# A helical minibinder against a Pseudomonas HEPN domain protein

The starting design is an 81-residue, three-helix minibinder. Helix 1 touches the target's N-terminal helix, while helices 2 and 3 form most of the interface, with a hydrophobic core beside several salt bridges. The target is an Apea-like HEPN domain-containing protein from Pseudomonas, possibly just one domain of it.

Target sequence: MDKINQTLEDILMTTASPIESLKIPKELVFEFLAVFSRFEFSLKESGYFRKSRHDTVEADWVKFTESMALHFDEIDSPNLSSAIEYLTKEPPQQQIVEGGSLNWRPLTFKPEQTLAAKAFLAVRMTRNNLFHGGKHSPHSAEGRDEKLIKSSLIILDYCINTHKDIKFDYETYAF

Starting binder: MLTEEEREKIIKKLAEKYGPSEKFAEMFFDDFDQFQDEFTDELEDMDPETRKEYRQRLEYYEQTFLEFFIEFAKEMKKKRS

Co-folded model of the target and the binder:
Amino acid sequence: MDKINQTLEDILMTTASPIESLKIPKELVFEFLAVFSRFEFSLKESGYFRKSRHDTVEADWVKFTESMALHFDEIDSPNLSSAIEYLTKEPPQQQIVEGGSLNWRPLTFKPEQTLAAKAFLAVRMTRNNLFHGGKHSPHSAEGRDEKLIKSSLIILDYCINTHKDIKFDYETYAF
Amino acid sequence: MLTEEEREKIIKKLAEKYGPSEKFAEMFFDDFDQFQDEFTDELEDMDPETRKEYRQRLEYYEQTFLEFFIEFAKEMKKKRS
Repeated sequence: MDKINQTLEDILMTTASPIESLKIPKELVFEFLAVFSRFEFSLKESGYFRKSRHDTVEADWVKFTESMALHFDEIDSPNLSSAIEYLTKEPPQQQIVEGGSLNWRPLTFKPEQTLAAKAFLAVRMTRNNLFHGGKHSPHSAEGRDEKLIKSSLIILDYCINTHKDIKFDYETYAF
Repeated sequence: MLTEEEREKIIKKLAEKYGPSEKFAEMFFDDFDQFQDEFTDELEDMDPETRKEYRQRLEYYEQTFLEFFIEFAKEMKKKRS
């Protein structure tokens, strides 16, 4: 039996899915994953790429973060400022290994990190937590995960509209 | 863990059934690949027993990603109808 067809059949036949365990509207999750994935594509097309350990091309978030650092110091939009403050002062949880078992702790920042670096790390961690185990995500207050995702989308939208090369690559390619 | 050949077959089958372009699907898989590479980099500093446990988690994460993507593809098809 074709392994691929069996894997797809198993997923399709399940009556429970990681998406159903989320306390977040499915449409918001799909928007976030689509925007995030398209943003990383645009990073690579705009020259923000690096060689992975497997000789593949990956988005270079470090290089991109450096290009945005001064822009983040000059933000004057209340909506954007609130999103950044939320992600950096109440950051998402990070999955860690402690004593041979999986555990969670708040994402921490180094003193030398710029505001942009902190914000982008939090956005990426918000993405990561969708994969680490949707139904096993850290316990959150009502609306917490939705606010993390909405704040992340605000930051990505700002980057798309502020960085000319990102904007061009994000808006030009038709999927 | 899926091979490149297995991935290409899944992308083609989902495009035929639900309609997302192969390029759009590749974009999602590329994002997931970067997620896994970053996670795997953290594993390099762990002892072999911890690394073995996390190898099993990588298969779970891949299944979780496939479930998200399949459900997303279904939603895209419904909106086009």

All structures and effects of sequence changes here are computed, not measured. Each variant is compared with the parent sequence, the best design so far. Residues are the binder's unless assigned to the target.

## The polar face of helix 2

With Asp33→Glu and Glu38→Ile, predicted affinity drops sharply. The variant has no reliable modelled pose. Asp33 only grazes the target, but Glu38 forms salt bridges with target Arg124 and Arg127. Isoleucine cannot, which is the likelier cause.

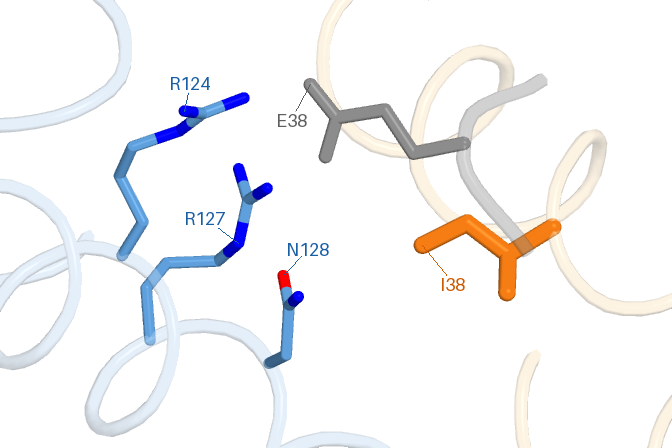
Glu38→Ile near target Arg124, Arg127 and Asn128, with the old side chain gray, the new one orange and target residues blue. Dashes in these pictures mark polar contacts in a single prediction; some don't hold up in repeat predictions, and the text doesn't count them.

Here Gln34→Lys and Glu71→Tyr greatly lower predicted binding. Again, no pose is convincing. Gln34 hydrogen-bonds to the backbone of target Ala59, and Glu71, on helix 3, lies against target Ile19 and Phe30. Either replacement could disturb a close fit.

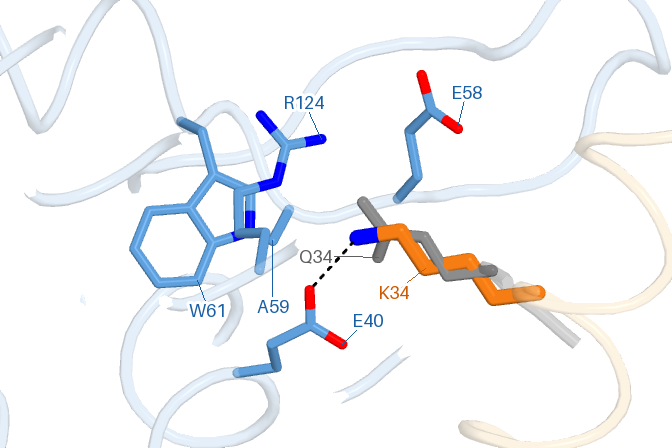
Gln34→Lys among target Glu40, Glu58, Ala59, Trp61 and Arg124.

Asp37→Asn with Thr64→Asn yields a binder predicted to grip more firmly than the parent. Asp37 sits near a like charge, target Glu58; neutral Asn37 hydrogen-bonds to it instead and touches target His54. On helix 3, Thr64 rests on target Pro18, whereas Asn64 hydrogen-bonds to the backbone of target Phe131. Both plausibly help, and this variant becomes the parent sequence.

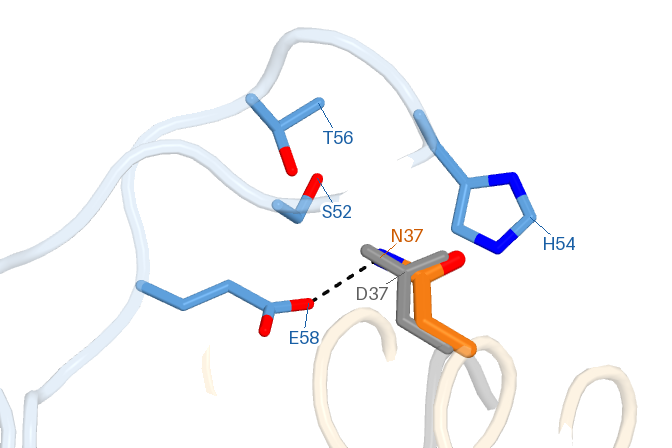
Asp37→Asn near target Ser52, His54, Thr56 and Glu58.

## The ends of helix 3 and the adjoining loop

For Tyr54→Asp with Glu75→Gln, predicted binding suffers. Tyr54 covers target Ser101 and Leu102 and hydrogen-bonds to the latter's backbone; the short aspartate loses this hold. Gln75 still meets target Phe30, so suspicion falls on position 54.

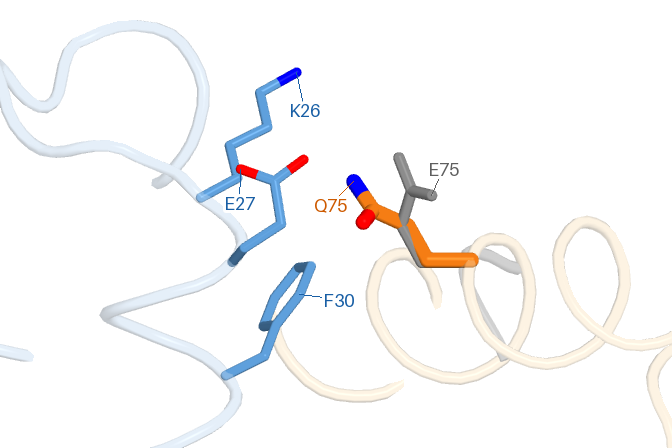
Glu75→Gln beside target Lys26, Glu27 and Phe30.

The modelled grip of the Glu44→Asp, Glu75→Ile variant neither tightens nor loosens. Asp44 turns a glancing contact with target Arg53 into a salt bridge, and Ile75 extends from target Phe30 to Lys26 and Glu27. The loss of Asp30's salt bridge to target Lys44 may offset this. The parent stays.

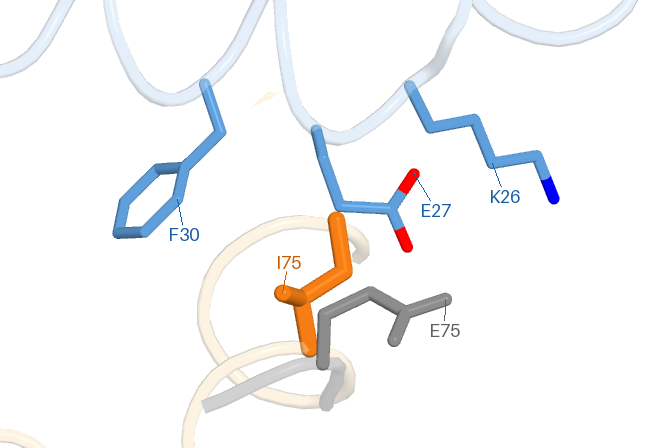
Glu75→Ile beside target Lys26, Glu27 and Phe30.

## Helix 2 and its neighbours

The Phe28→Tyr, Ile70→Met variant is predicted to be strongly affinity-lowering. Phe28 nestles against target Leu33 and Ala34, but Tyr28 only brushes target Ser37 and Phe131, perhaps because its hydroxyl suits that nonpolar spot poorly. Met70 also gives up Ile70's contact with target Ile11.

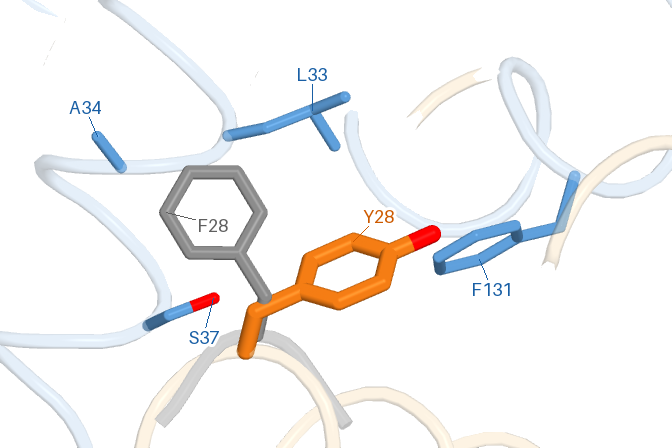
Phe28→Tyr among target Leu33, Ala34, Ser37 and Phe131.

With Asp30→Ser and Met46→Leu, predicted affinity rises. Ser30 trades the salt bridge to target Lys44 for a hydrogen bond. In the loop, Leu46 keeps target Val97 and exchanges Ser101 and Leu102 for Gly100. Meanwhile Leu43 reaches target Leu102 and Glu44 pairs with target Arg53, suggesting a better-seated loop. Both replacements enter the parent sequence.

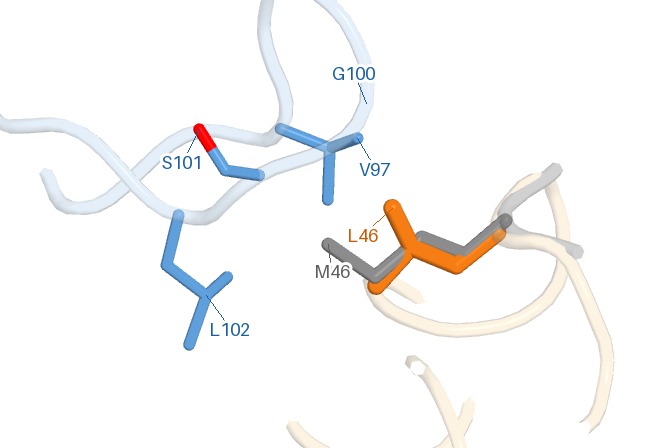
Met46→Leu near target Val97, Gly100, Ser101 and Leu102.

Here Met27→Trp, Gln34→Tyr, Asp41→Thr and Glu44→Tyr greatly lower predicted binding. No dependable pose emerges. In the parent, Met27 fits among target Arg38, Phe41, Tyr173 and Phe175, while the other three make polar contacts with target Ala59, His54 and Arg53, respectively. Three new aromatic side chains may be too bulky, but none can be singled out.

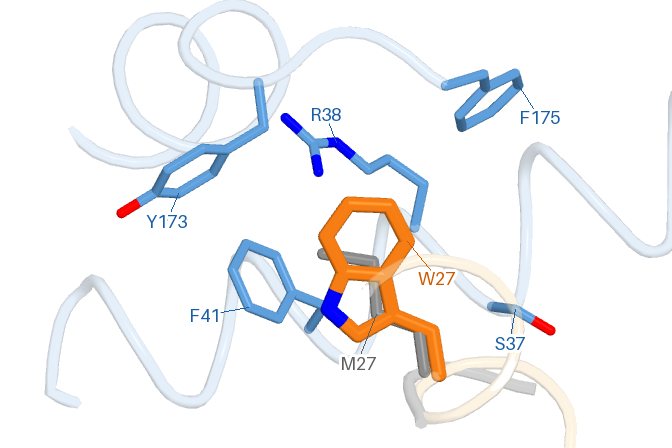
Met27→Trp among target Ser37, Arg38, Phe41, Tyr173 and Phe175.

## The target's Val97–Leu102 segment and Phe131 region

Glu53→Val with Arg57→His yields a binder predicted to grip less firmly than the parent. Glu53 has no stable partner, whereas Val53 touches target Val97 and Gly100 through Leu102. However, His57 loses arginine's reach to target His136, and Phe39 and Leu43 leave target Leu102. New contacts can evidently come at the expense of existing ones.

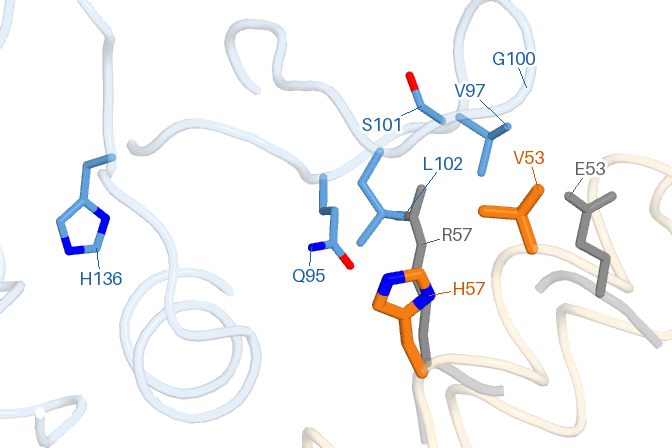
Glu53→Val and Arg57→His near target Gln95, Val97, Leu102 and His136.

For Lys23→Phe, Gln34→Arg, Phe35→Leu and Phe39→Tyr together, predicted binding suffers badly. The complex cannot be modelled with confidence. In the parent, Lys23 touches target Phe41, Phe35 covers target Asn128, Phe131 and His132, and Phe39 meets target Leu102. All three variants replacing Gln34 have now lost the pose, which suggests it matters, although it never changes alone.

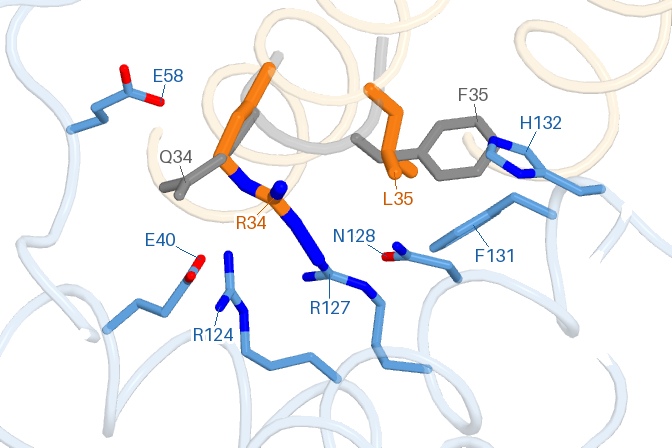
Gln34→Arg and Phe35→Leu near target Glu40, Glu58, Arg124, Arg127, Asn128, Phe131 and His132.

The modelled grip of the Asp31→Glu, Phe35→Val, Tyr60→Arg, Tyr61→Val variant loosens greatly. Glu31 keeps the salt bridge to target Arg127 but drops a hydrogen bond to target Ser37. Neither valine reaches target His132 as the rings do, and Arg60 forfeits Tyr60's hydrogen bonds to the backbone of target Gly134 and Lys135. Removing three aromatics probably leaves this region poorly covered.

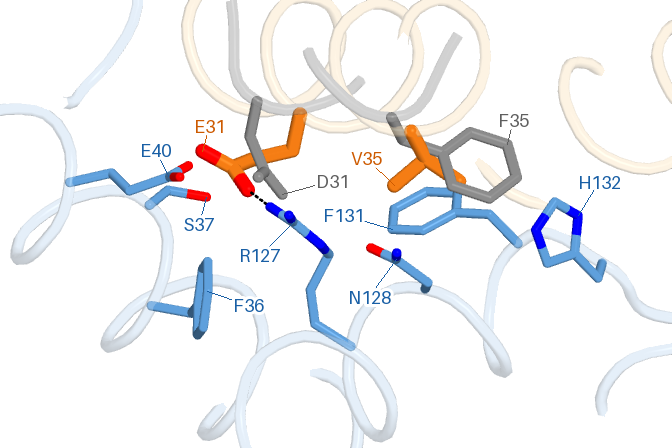
Asp31→Glu and Phe35→Val near target Phe36, Ser37, Glu40, Arg127, Asn128, Phe131 and His132.

## The hydrophobic core and its edges

The Lys9→Glu, Phe68→Val variant is predicted to be strongly affinity-lowering. On helix 1, position 9 touches target Ile4 either way. Phe68 fills a pocket of target Ile19, Leu22, Val29, Leu33, Leu130 and Phe131, where valine reaches only Ile19. The emptied pocket is the probable cause.

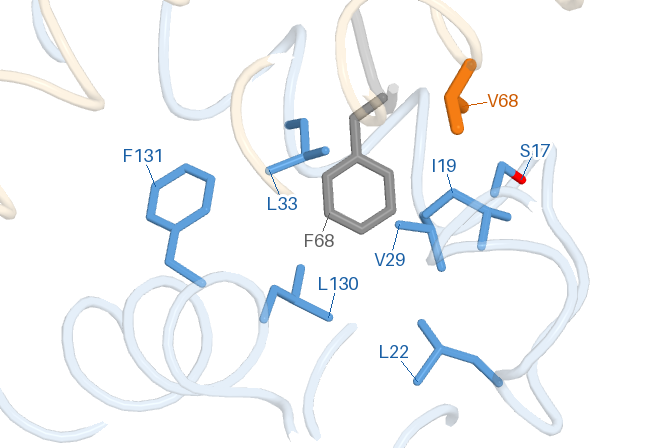
Phe68→Val among target Ile19, Leu22, Val29, Leu33, Leu130 and Phe131.

With Leu43→Met, Glu44→Asn, Phe65→Arg and Glu71→Phe, predicted affinity drops sharply. Met43 loses target Leu102, and neutral Asn44 loses the salt bridge to target Arg53. Arg65 still meets target Phe131 but brings charge to a hydrophobic surface. Phe71 adds a contact with target Lys26, apparently without compensating.

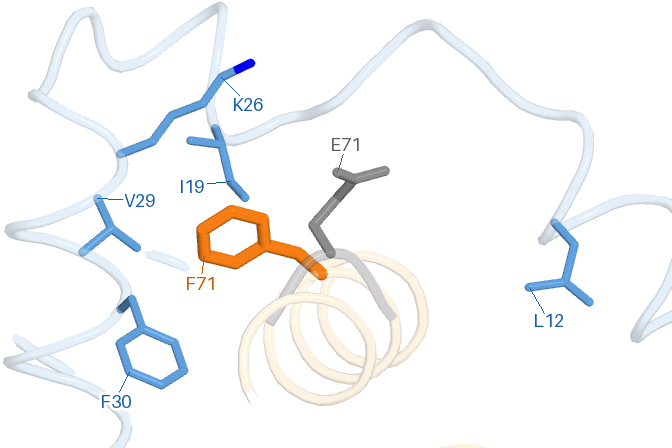
Glu71→Phe near target Leu12, Ile19, Lys26, Val29 and Phe30.

Here Phe35→Leu and Glu75→Phe lower predicted binding. Leu35 keeps the same target partners, and Phe75 stays on target Phe30 while removing a like charge beside target Glu27. These contacts do not explain the decline, though elsewhere Glu38 loses its salt bridge to target Arg127.

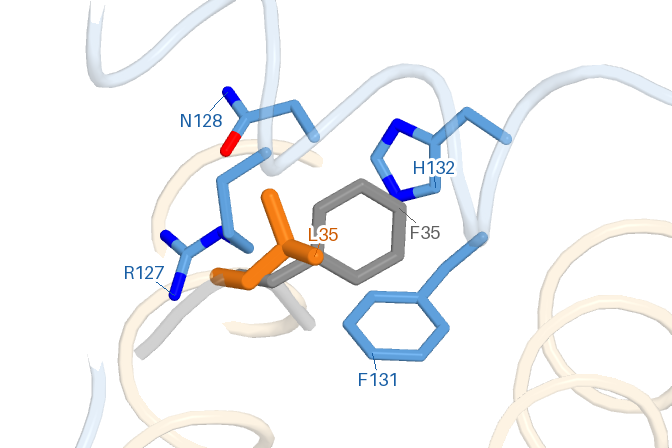
Phe35→Leu near target Arg127, Asn128, Phe131 and His132.

Leu46→Phe with Phe72→Arg yields a binder predicted to grip far less firmly than the parent. Phe46 keeps target Val97 but loses Gly100. Phe72 lies on target Phe30 and Ala34, whereas Arg72 finds no lasting partner, probably because this nonpolar patch offers its charge nothing.

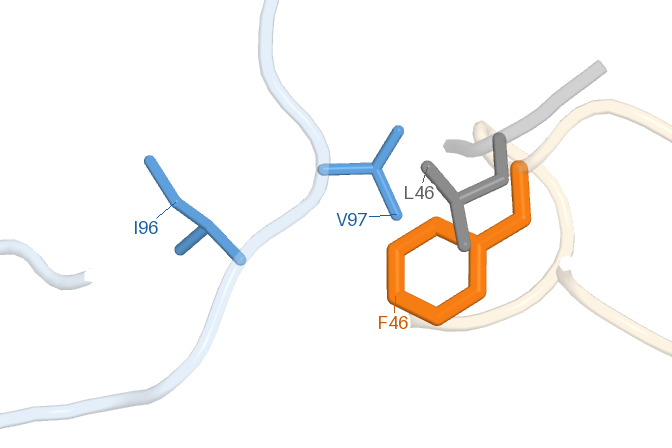
Leu46→Phe beside target Ile96 and Val97, with the old binder laid onto the new pose.

For Leu14→Ile, Met27→Ile, Pro48→Gly and Phe72→Met together, predicted binding improves. Ile27 exchanges target Arg38 for Ser37 while keeping Phe41, Tyr173 and Phe175. Flexible, nonpolar Met72 retains target Phe30 and Ala34 and adds Leu33. Position 14 still only skims target Leu8, and position 48 has no steady partner. Repacking at 27 and 72 is the natural explanation, though effects on the binder's own shape are possible. All four enter the parent sequence.

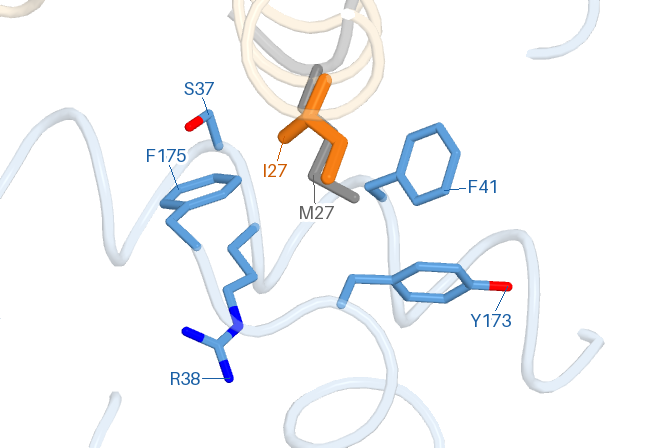
Met27→Ile among target Ser37, Arg38, Phe41, Tyr173 and Phe175.

The modelled grip of the Glu26→Lys, Asp33→Thr variant stays about the same. Lys26 gives up Glu26's contact with target Phe41, and Thr33 just grazes target Thr56. Both positions seem peripheral, and the parent stays.

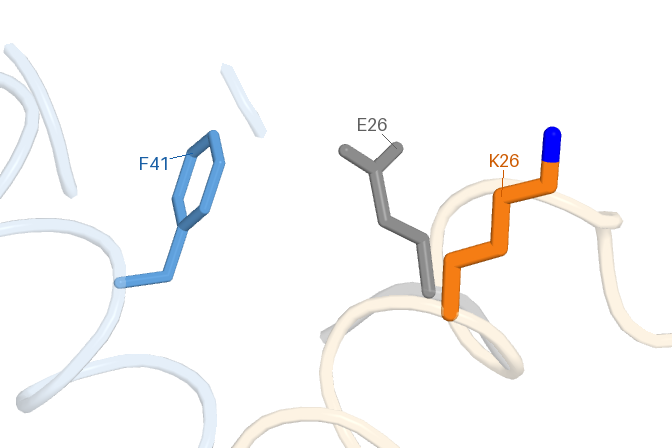
Glu26→Lys beside target Phe41.

## What this target wants from a binder

The best design carries Leu14→Ile, Met27→Ile, Asp30→Ser, Asp37→Asn, Met46→Leu, Pro48→Gly, Thr64→Asn and Phe72→Met. It is predicted to bind far better than the start, with a confidently modelled interface.

Final binder: MLTEEEREKIIKKIAEKYGPSEKFAEIFFSDFDQFQNEFTDELEDLDGETRKEYRQRLEYYEQNFLEFFIEMAKEMKKKRS

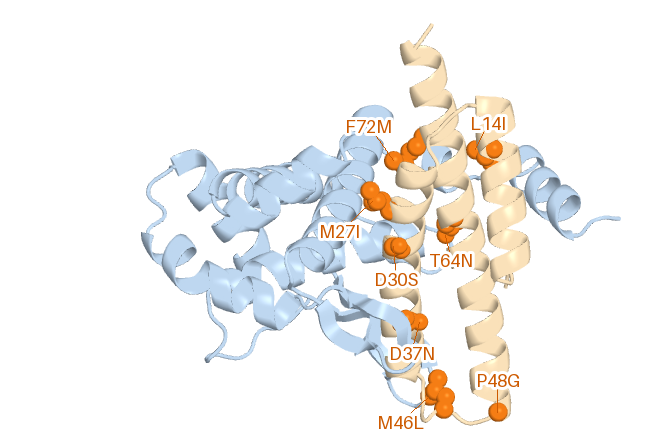
The final complex, with the target pale blue, the binder pale orange and side chains that differ from the start as orange spheres.

Because replacements come in groups, the preference at any one position is an inference. The predictions favor a hydrophobic core, with phenylalanine at 68 filling the deep pocket and phenylalanines at 28, 35 and 65 around target Leu33 and Phe131. Medium-sized nonpolar side chains suit positions 27, 46 and 72, while tyrosines at 54, 60 and 61 combine packing with hydrogen bonds.

Around that core, they favor acids at 31 and 38 facing target Arg127 and Arg124, and at 44 facing target Arg53. Neutral amides suit 34 and 37 near target Glu58, and 64 beside the backbone of target Phe131. They weigh against shrinking Phe68 or the tyrosines, putting charge at 65 or 72, replacing Gln34, and adding bulk merely to gain contacts.